# Mutating a minibinder against a Streptomyces NYN domain protein

The target is an NYN domain-containing protein from Streptomyces.

Target sequence: MSMYFDIGDETLWNPSNGAGRLFLRQVEVFEAELELASGIGQGRHWGDPDTLEVDPALYAEFVRGLVAWHCRAGHSVILALSEGFVATALALARRAGIEVEMPGPESGPESGHACVGVRRDVQVPGNPRTTSAAVVTALDTRAREMDRWMAR

Starting minibinder: GSSSDDSDDDLIDELLEKMAKLIAKNDEDALEDFLDEVADDEELAEPFEEVMEAFGPAFEEYWQEFLERRRRG

Here is the predicted structure of the unmutated complex.
């Protein structure tokens, strides 16, 4: 048996029930931790419990929050263990036509702690020296890989 | 059902939820404690392989390094 992640008449992802269920479990955990609704699972529109509708406005906000959270994660174990999930969520968003602005390496105000104050070590919780640059690149690469493997 | 697959599904769910919560909370110490428990429990090895597949190949590399660090101290 399999699940369908749809937007309108288009199926974005058709995983096995196992893969889809594990993905949704992770979505549910992050919805609670980020205090954001994902917009997935509004199946009332279709009436089939194995067919999930993706609300693009809500999902866009969820994925943006998820990517920002991932890029702020300060521990190698957290980055390693969350990358696959975040990359899958990002690939799904890209399939939905959602533009997710990736945090800029060294260019954003928050990532710019090193840019302007390069001679000062302003320590923030998390990942002060290994900035979002490498993490953003790895995430983008992984999302492209996941897109190749995600069934339609 | 009550097949062995159903029993594995419940445990896989529990392991994944525990891991995902620790990851989402950014709680590295608690997460490493959890991974130690998994590494010590033979009954968790098979269900944890399913959880590892959900997190992808980056985790597999980390897991092998984790096990090596654990053995060496």
């Amino acid at each position: 048996m399999s699940m369908y992640f749809d937007i309108g008449d288009e199926t974005l992802w058709n995983p096995s029930n196992g893969a889809g269920r594990l993905f949704l479990r992770q979505v549910e955990v992050f919805e609670a931790e980020l205090e954001l609704a994902s917009g997935i699972g509004q199946g009332r529109h279709w009436g089939d419990p194995d067919t999930l509708e993706v609300d693009p406005a809500l999902y866009a906000e969820f994925v943006r929050g998820l990517v920002a959270w991932h890029c702020r994660a300060g521990h190698s174990v957290i980055l390693a263990l969350s990358e696959g999930f975040v990359a899958t969520a990002l690939a799904l968003a890209r399939r939905a036509g959602i533009e997710v602005e990736m945090p800029g390496p060294e260019s954003g105000p928050e990532s710019g702690h090193a840019c302007v104050g390069v001679r000062r070590d302003v320590q923030v919780p998390g990942n002060p020296r290994t900035t979002s640059a490498a993490v953003v690149t790895a995430l983008d690469t992984r999302a492209r890989e996941m897109d190749r493997w995600m069934a339609r | 059902g009550s097949s062995s697959d159903d029993s594995d599904d419940d445990l896989i769910d529990e392991l994944l939820e525990k891991m995902a919560k620790l990851i989402a909370k950014n709680d590295e110490d608690a997460l490493e404690d959890f991974l130690d428990e998994v590494a010590d429990d033979e009954e968790l090895a098979e269900p944890f392989e399913e959880v590892m597949e959900a997190f992808g190949p980056a985790f597999e590399e980390y897991w092998q390094e984790f096990l090596e660090r654990r053995r060496r101290g």

Every structure here is a prediction, and every verdict on binding is computed from those structures rather than measured.

1. The first candidate carries D13S and A24E, and it underperforms the starting design in silico by a wide margin. Both sites lie in the binder's first helix, where D13 forms salt bridges with target R21 and R25, and A24 nestles against target F30 and E33. Serine gives up the charge pairing, while glutamate brings bulk and a like charge toward E33. Either could be why no reliable complex emerges.

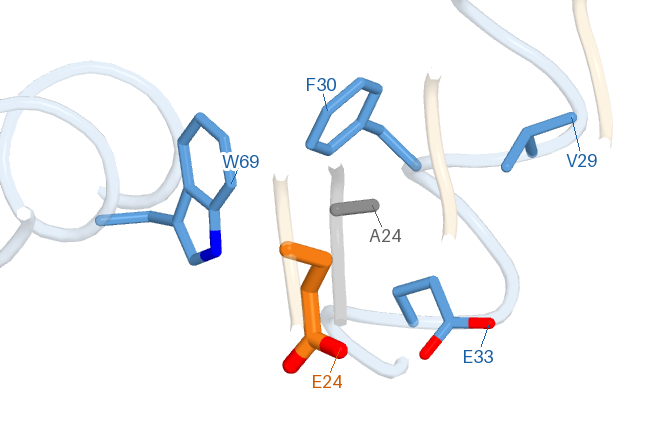
Binder mutation A24E near target V29, F30, E33 and W69, with the old side chain in gray, the new one in orange and target residues in blue. Dashes in these pictures mark polar contacts in a single prediction; some don't hold up in repeat predictions, and the text doesn't count them.

2. With L16E and A54I, the modelled interface deteriorates. Binder L16, in the first helix, lies across target L22, R25 and Q26, and A54, in the third, also meets L22. The candidate's placement is uncertain, but a charge may suit this leucine contact poorly, and isoleucine may crowd it.

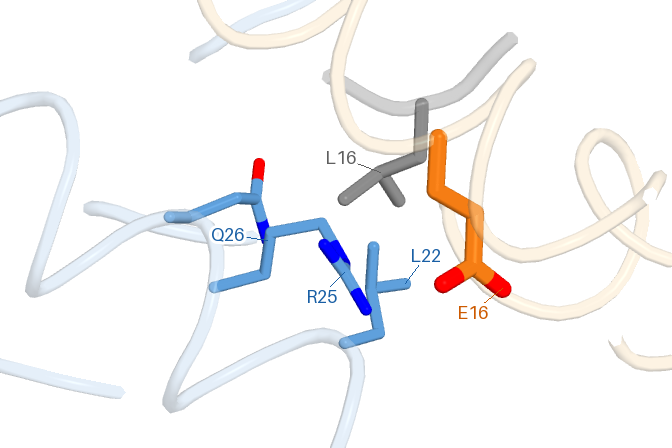
Binder mutation L16E with target L22, R25 and Q26.

3. Next come N26H and L35I, which underperform in silico. Loop residue N26 only grazes the target around H75 and I78, and L35, in the second helix, just reaches target V77. Such light contacts do not explain why the prediction loses its settled binding mode.

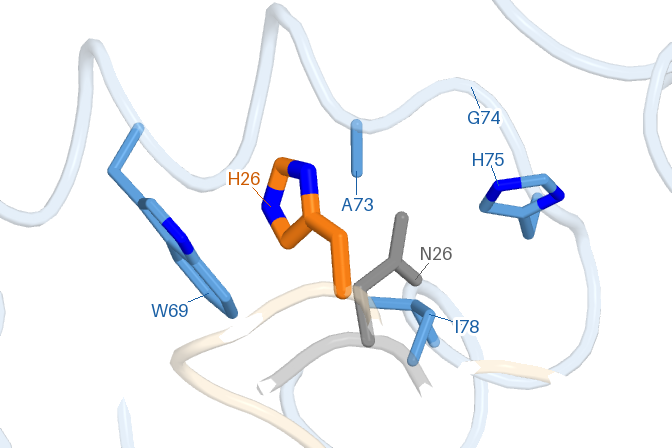
Binder mutation N26H with target W69, A73, G74, H75 and I78.

4. We try K25D with A58N, and the modelled interface deteriorates. Binder K25 forms a salt bridge with target E33, which aspartate would probably repel. A58, in the fourth helix, sits at the fringe of target A80 and E83. Without a trustworthy complex, we cannot see how the asparagine fits.

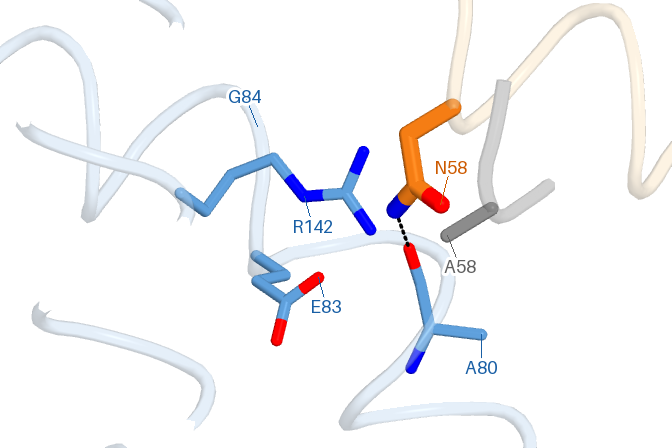
Binder mutation A58N with target A80, E83, G84 and R142.

5. The candidate with K21R and N26G performs about level in silico. Binder K21 rests on target V29, whereas arginine only skims V29 and E33. The glycine stays loosely near target H75 and I78, and binder F55 picks up target F85. The shifts may offset one another, and the starting design remains the best design so far.

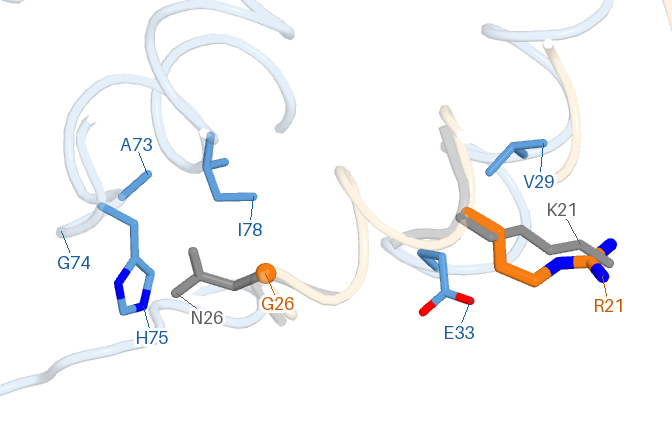
Binder mutations N26G and K21R with target V29, E33, H75 and I78.

6. Now take I23T and D27E: the modelled interface improves greatly. Near the end of the first helix, I23 contacts target W69 and L81, while the smaller threonine meets I78 and L81. In the loop, D27 has no lasting contact, and glutamate just brushes I78. Elsewhere, binder E28 trades target V77 for I78, F59 gains target A80, and Y62 gains target S76. The binder seems to reseat itself along this helix, though we cannot credit either mutation alone. Both carry forward in the best design so far.

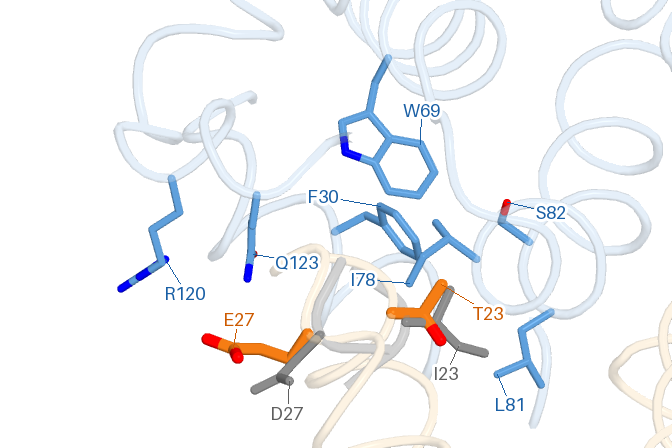
Binder mutations I23T and D27E with target residues including W69, I78, L81 and Q123.

7. A candidate bearing L31F and Y62F substantially underperforms the best design so far in silico. L31, in the second helix, contacts target L81, and Y62, in the fourth, covers target S76, V77 and A80. No convincing complex forms in the model. The new ring at 31 may be too large, or the tyrosine hydroxyl may matter.

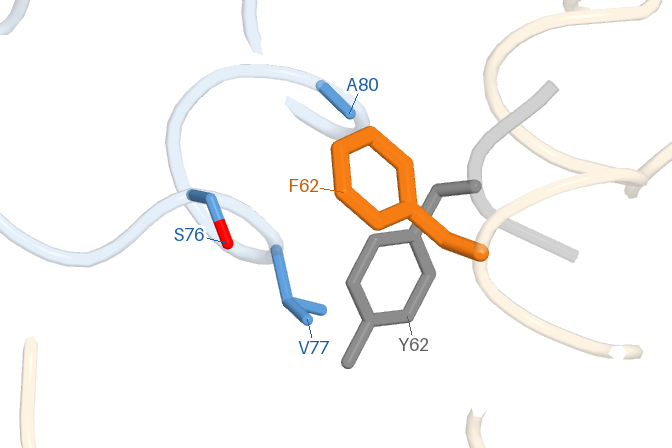
Binder mutation Y62F with target S76, V77 and A80.

8. Under K25N and F59W, the modelled interface deteriorates sharply. Asparagine removes the binder's positive charge beside target E33. Tryptophan enlarges a fourth-helix ring that already fits against target A80 and L81. Both are plausible costs, but the docking is too uncertain to show what happens.

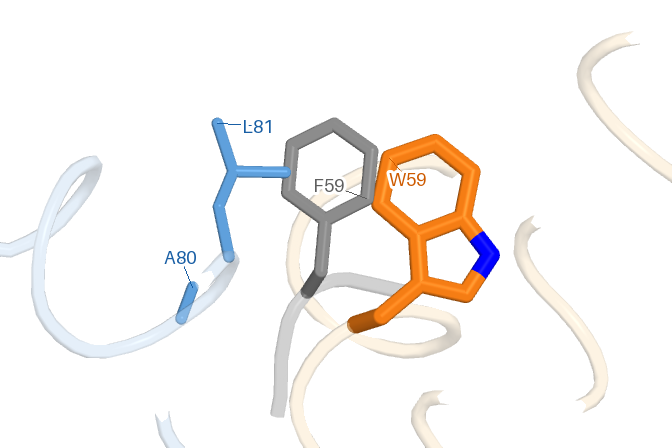
Binder mutation F59W with target A80 and L81.

9. N26Q together with F55D underperforms badly in silico, leaving no dependable arrangement of the chains. Binder N26 is peripheral, near target W69, I78 and V124, while F55, in the third helix, presses on target L81. Putting a charge against that leucine looks like the larger liability, although the pair does not isolate it.

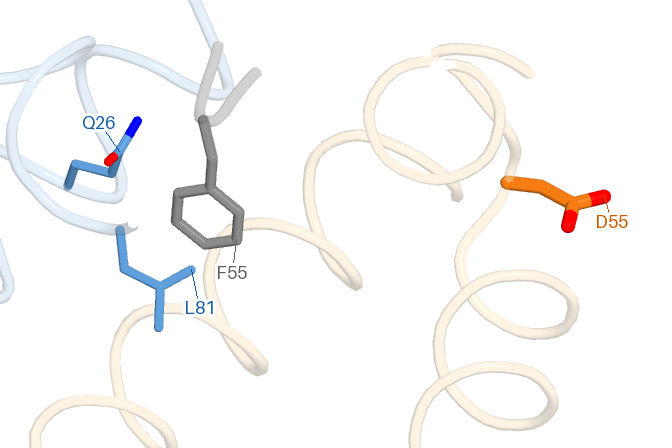
Binder mutation F55D, laid onto the earlier design's pose, with target Q26 and L81.

10. When we introduce A24S and Y62R, the modelled interface deteriorates heavily. Serine adds polarity where the binder meets target F30 and E33. Arginine replaces the flat ring over target S76, V77 and A80 with a flexible, charged chain. The binding mode is unresolved, so poorer nonpolar packing is only an inference.

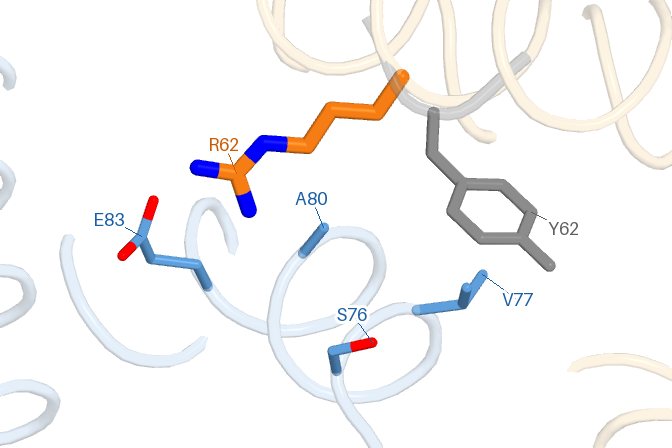
Binder mutation Y62R with target S76, V77, A80 and E83.

11. The pairing of D9V and Y62M also falls far short in silico, with no secure placement. Valine removes a first-helix acid that lightly approaches target R21. Methionine can offer target V77 and A80 a nonpolar surface, but lacks tyrosine's ring and hydroxyl. Phenylalanine, arginine and methionine at 62 all accompany large losses, suggesting a preference for tyrosine, although each comes with a second mutation.

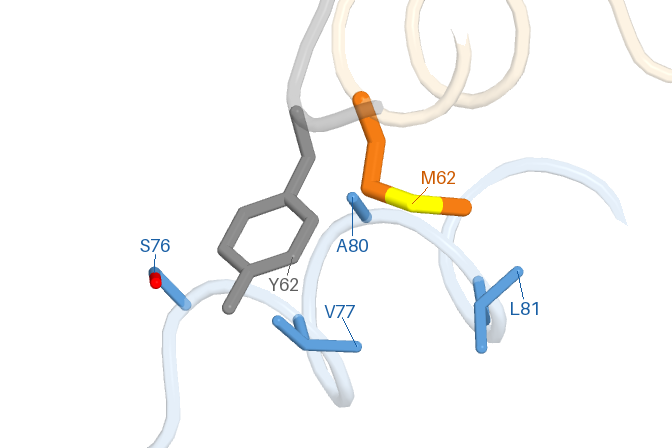
Binder mutation Y62M with target S76, V77, A80 and L81.

12. Here L22N joins F59W, and the modelled interface deteriorates markedly. Binder position 22, in the first helix, hardly reaches target I78 before or after. Tryptophan keeps target L81 but lets go of A80. Binder L31 gains target V77, yet L16 loses target R25 and T23 loses target I78. The larger ring may shift the binder, or losing the leucine may loosen its fold.

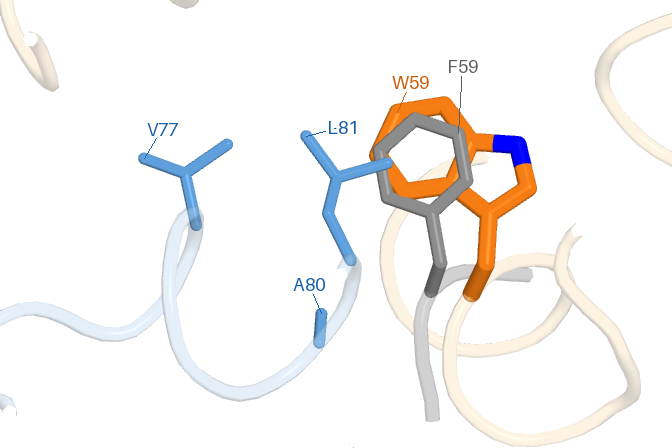
Binder mutation F59W with target V77, A80 and L81.

13. The N26L and P57A candidate strongly underperforms in silico. Leucine turns a glancing loop contact into packing against target W69, and binder L31 gains target V77. Position 57, in the fourth helix, stays at the edge of target R142. The contacts do not account for the loss; altered backbone preferences are one possibility.

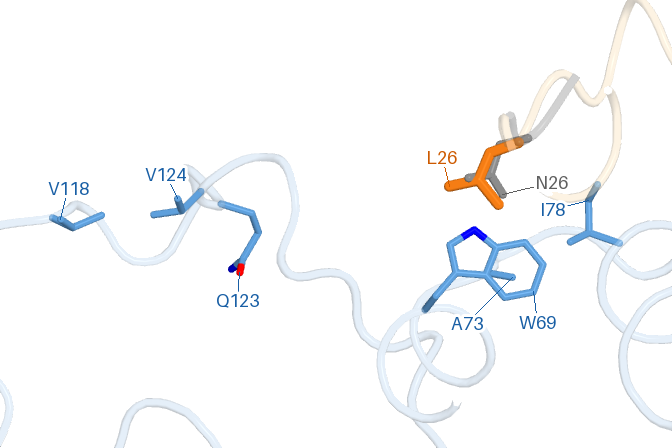
Binder mutation N26L with target W69, A73, I78 and V124.

14. With E28M and L31N in the second helix, the modelled interface deteriorates severely. Binder E28 hydrogen-bonds to target H75 and lies against I78, and methionine is a poor substitute for that polar interaction. Asparagine puts an amide where leucine covers target L81. Either mismatch could explain the lack of a credible complex.

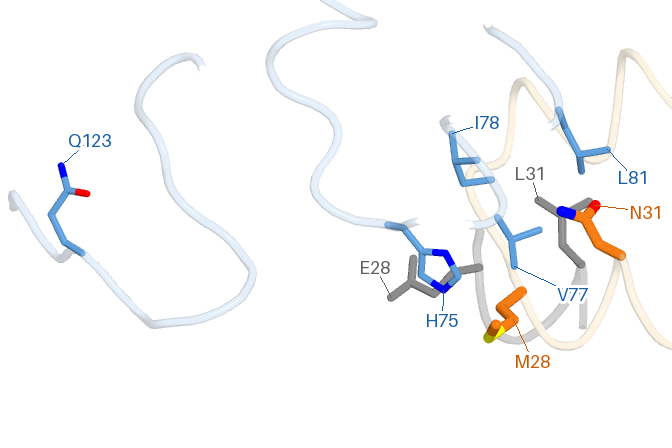
Binder mutations E28M and L31N with target H75, V77, I78 and L81.

15. We turn to E27Q and E32L, which outperform the best design so far in silico. Loop position 27 keeps only a faint contact with target I78. In the second helix, E32 scarcely reaches target V77, whereas leucine settles against it. Covering that valine is a plausible source of the gain, though removing negative charge at either site may contribute. Both mutations carry forward.

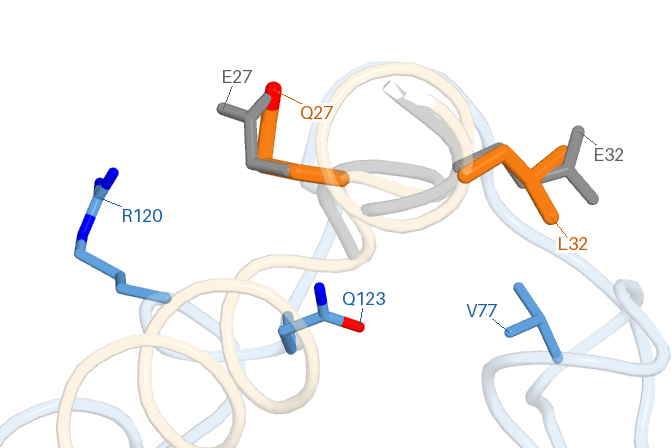
Binder mutations E32L and E27Q with target V77, R120 and Q123.

16. Combining L31I with A58S makes the modelled interface deteriorate. Isoleucine reaches target V77 as well as L81. Serine exchanges alanine's packing on target E83 for hydrogen bonds to E83 and R142. Meanwhile, binder I12 loses target L22. The new contacts may not repay that loss, or the cost of putting poorer helix formers at both sites.

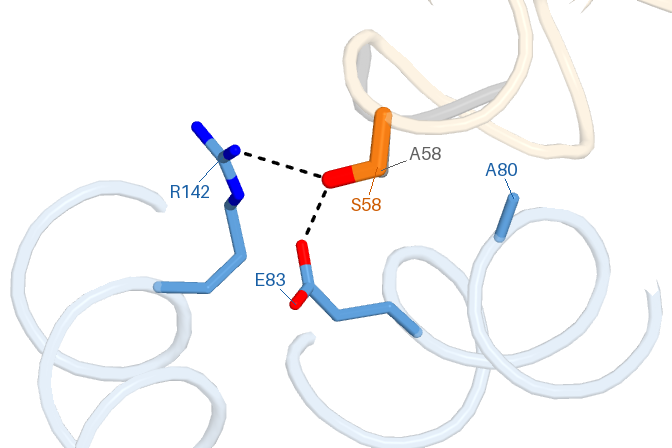
Binder mutation A58S with target A80, E83 and R142.

The best design overall is candidate 15, with I23T, D27Q and E32L relative to the start. Its interface is predicted with confidence, and it far outperforms the starting design in silico.

Final sequence: GSSSDDSDDDLIDELLEKMAKLTAKNQEDALLDFLDEVADDEELAEPFEEVMEAFGPAFEEYWQEFLERRRRG

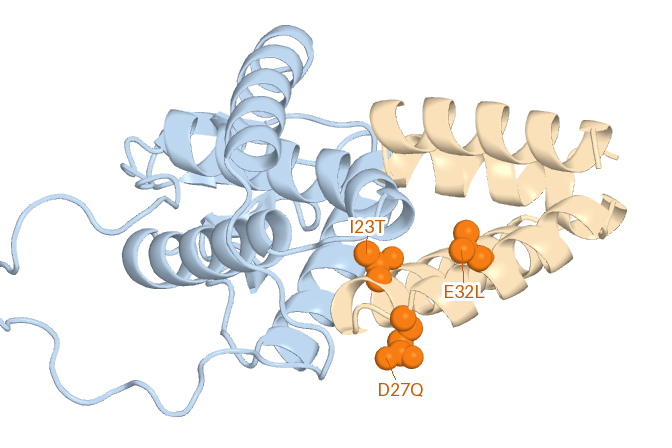
The final complex, with the target in pale blue, the binder in pale orange and side chains that differ from the start as orange spheres.

So what does this target want? Since mutations come in pairs, single-site preferences remain inferences. The predictions favor close, largely nonpolar coverage of target V77, I78, A80 and L81, supplied by binder M19, T23, L31, L32, F55, F59 and Y62. They favor binder I12, L16 and A54 against target L22, and small alanines at 20 and 24 against target V29 and F30. Around this packing, they favor the acids D9, D13 and E17 facing target R21 and R25, lysine at 25 facing target E33, and glutamate at 28 beside target H75.

The predictions argue against charges at binder 16 or 55, an acid facing target E33, larger rings at 31 or 59, and replacing Y62. Nor do they reward contacts for their own sake: candidates with extra packing from 26 or new hydrogen bonds from 58 still underperform.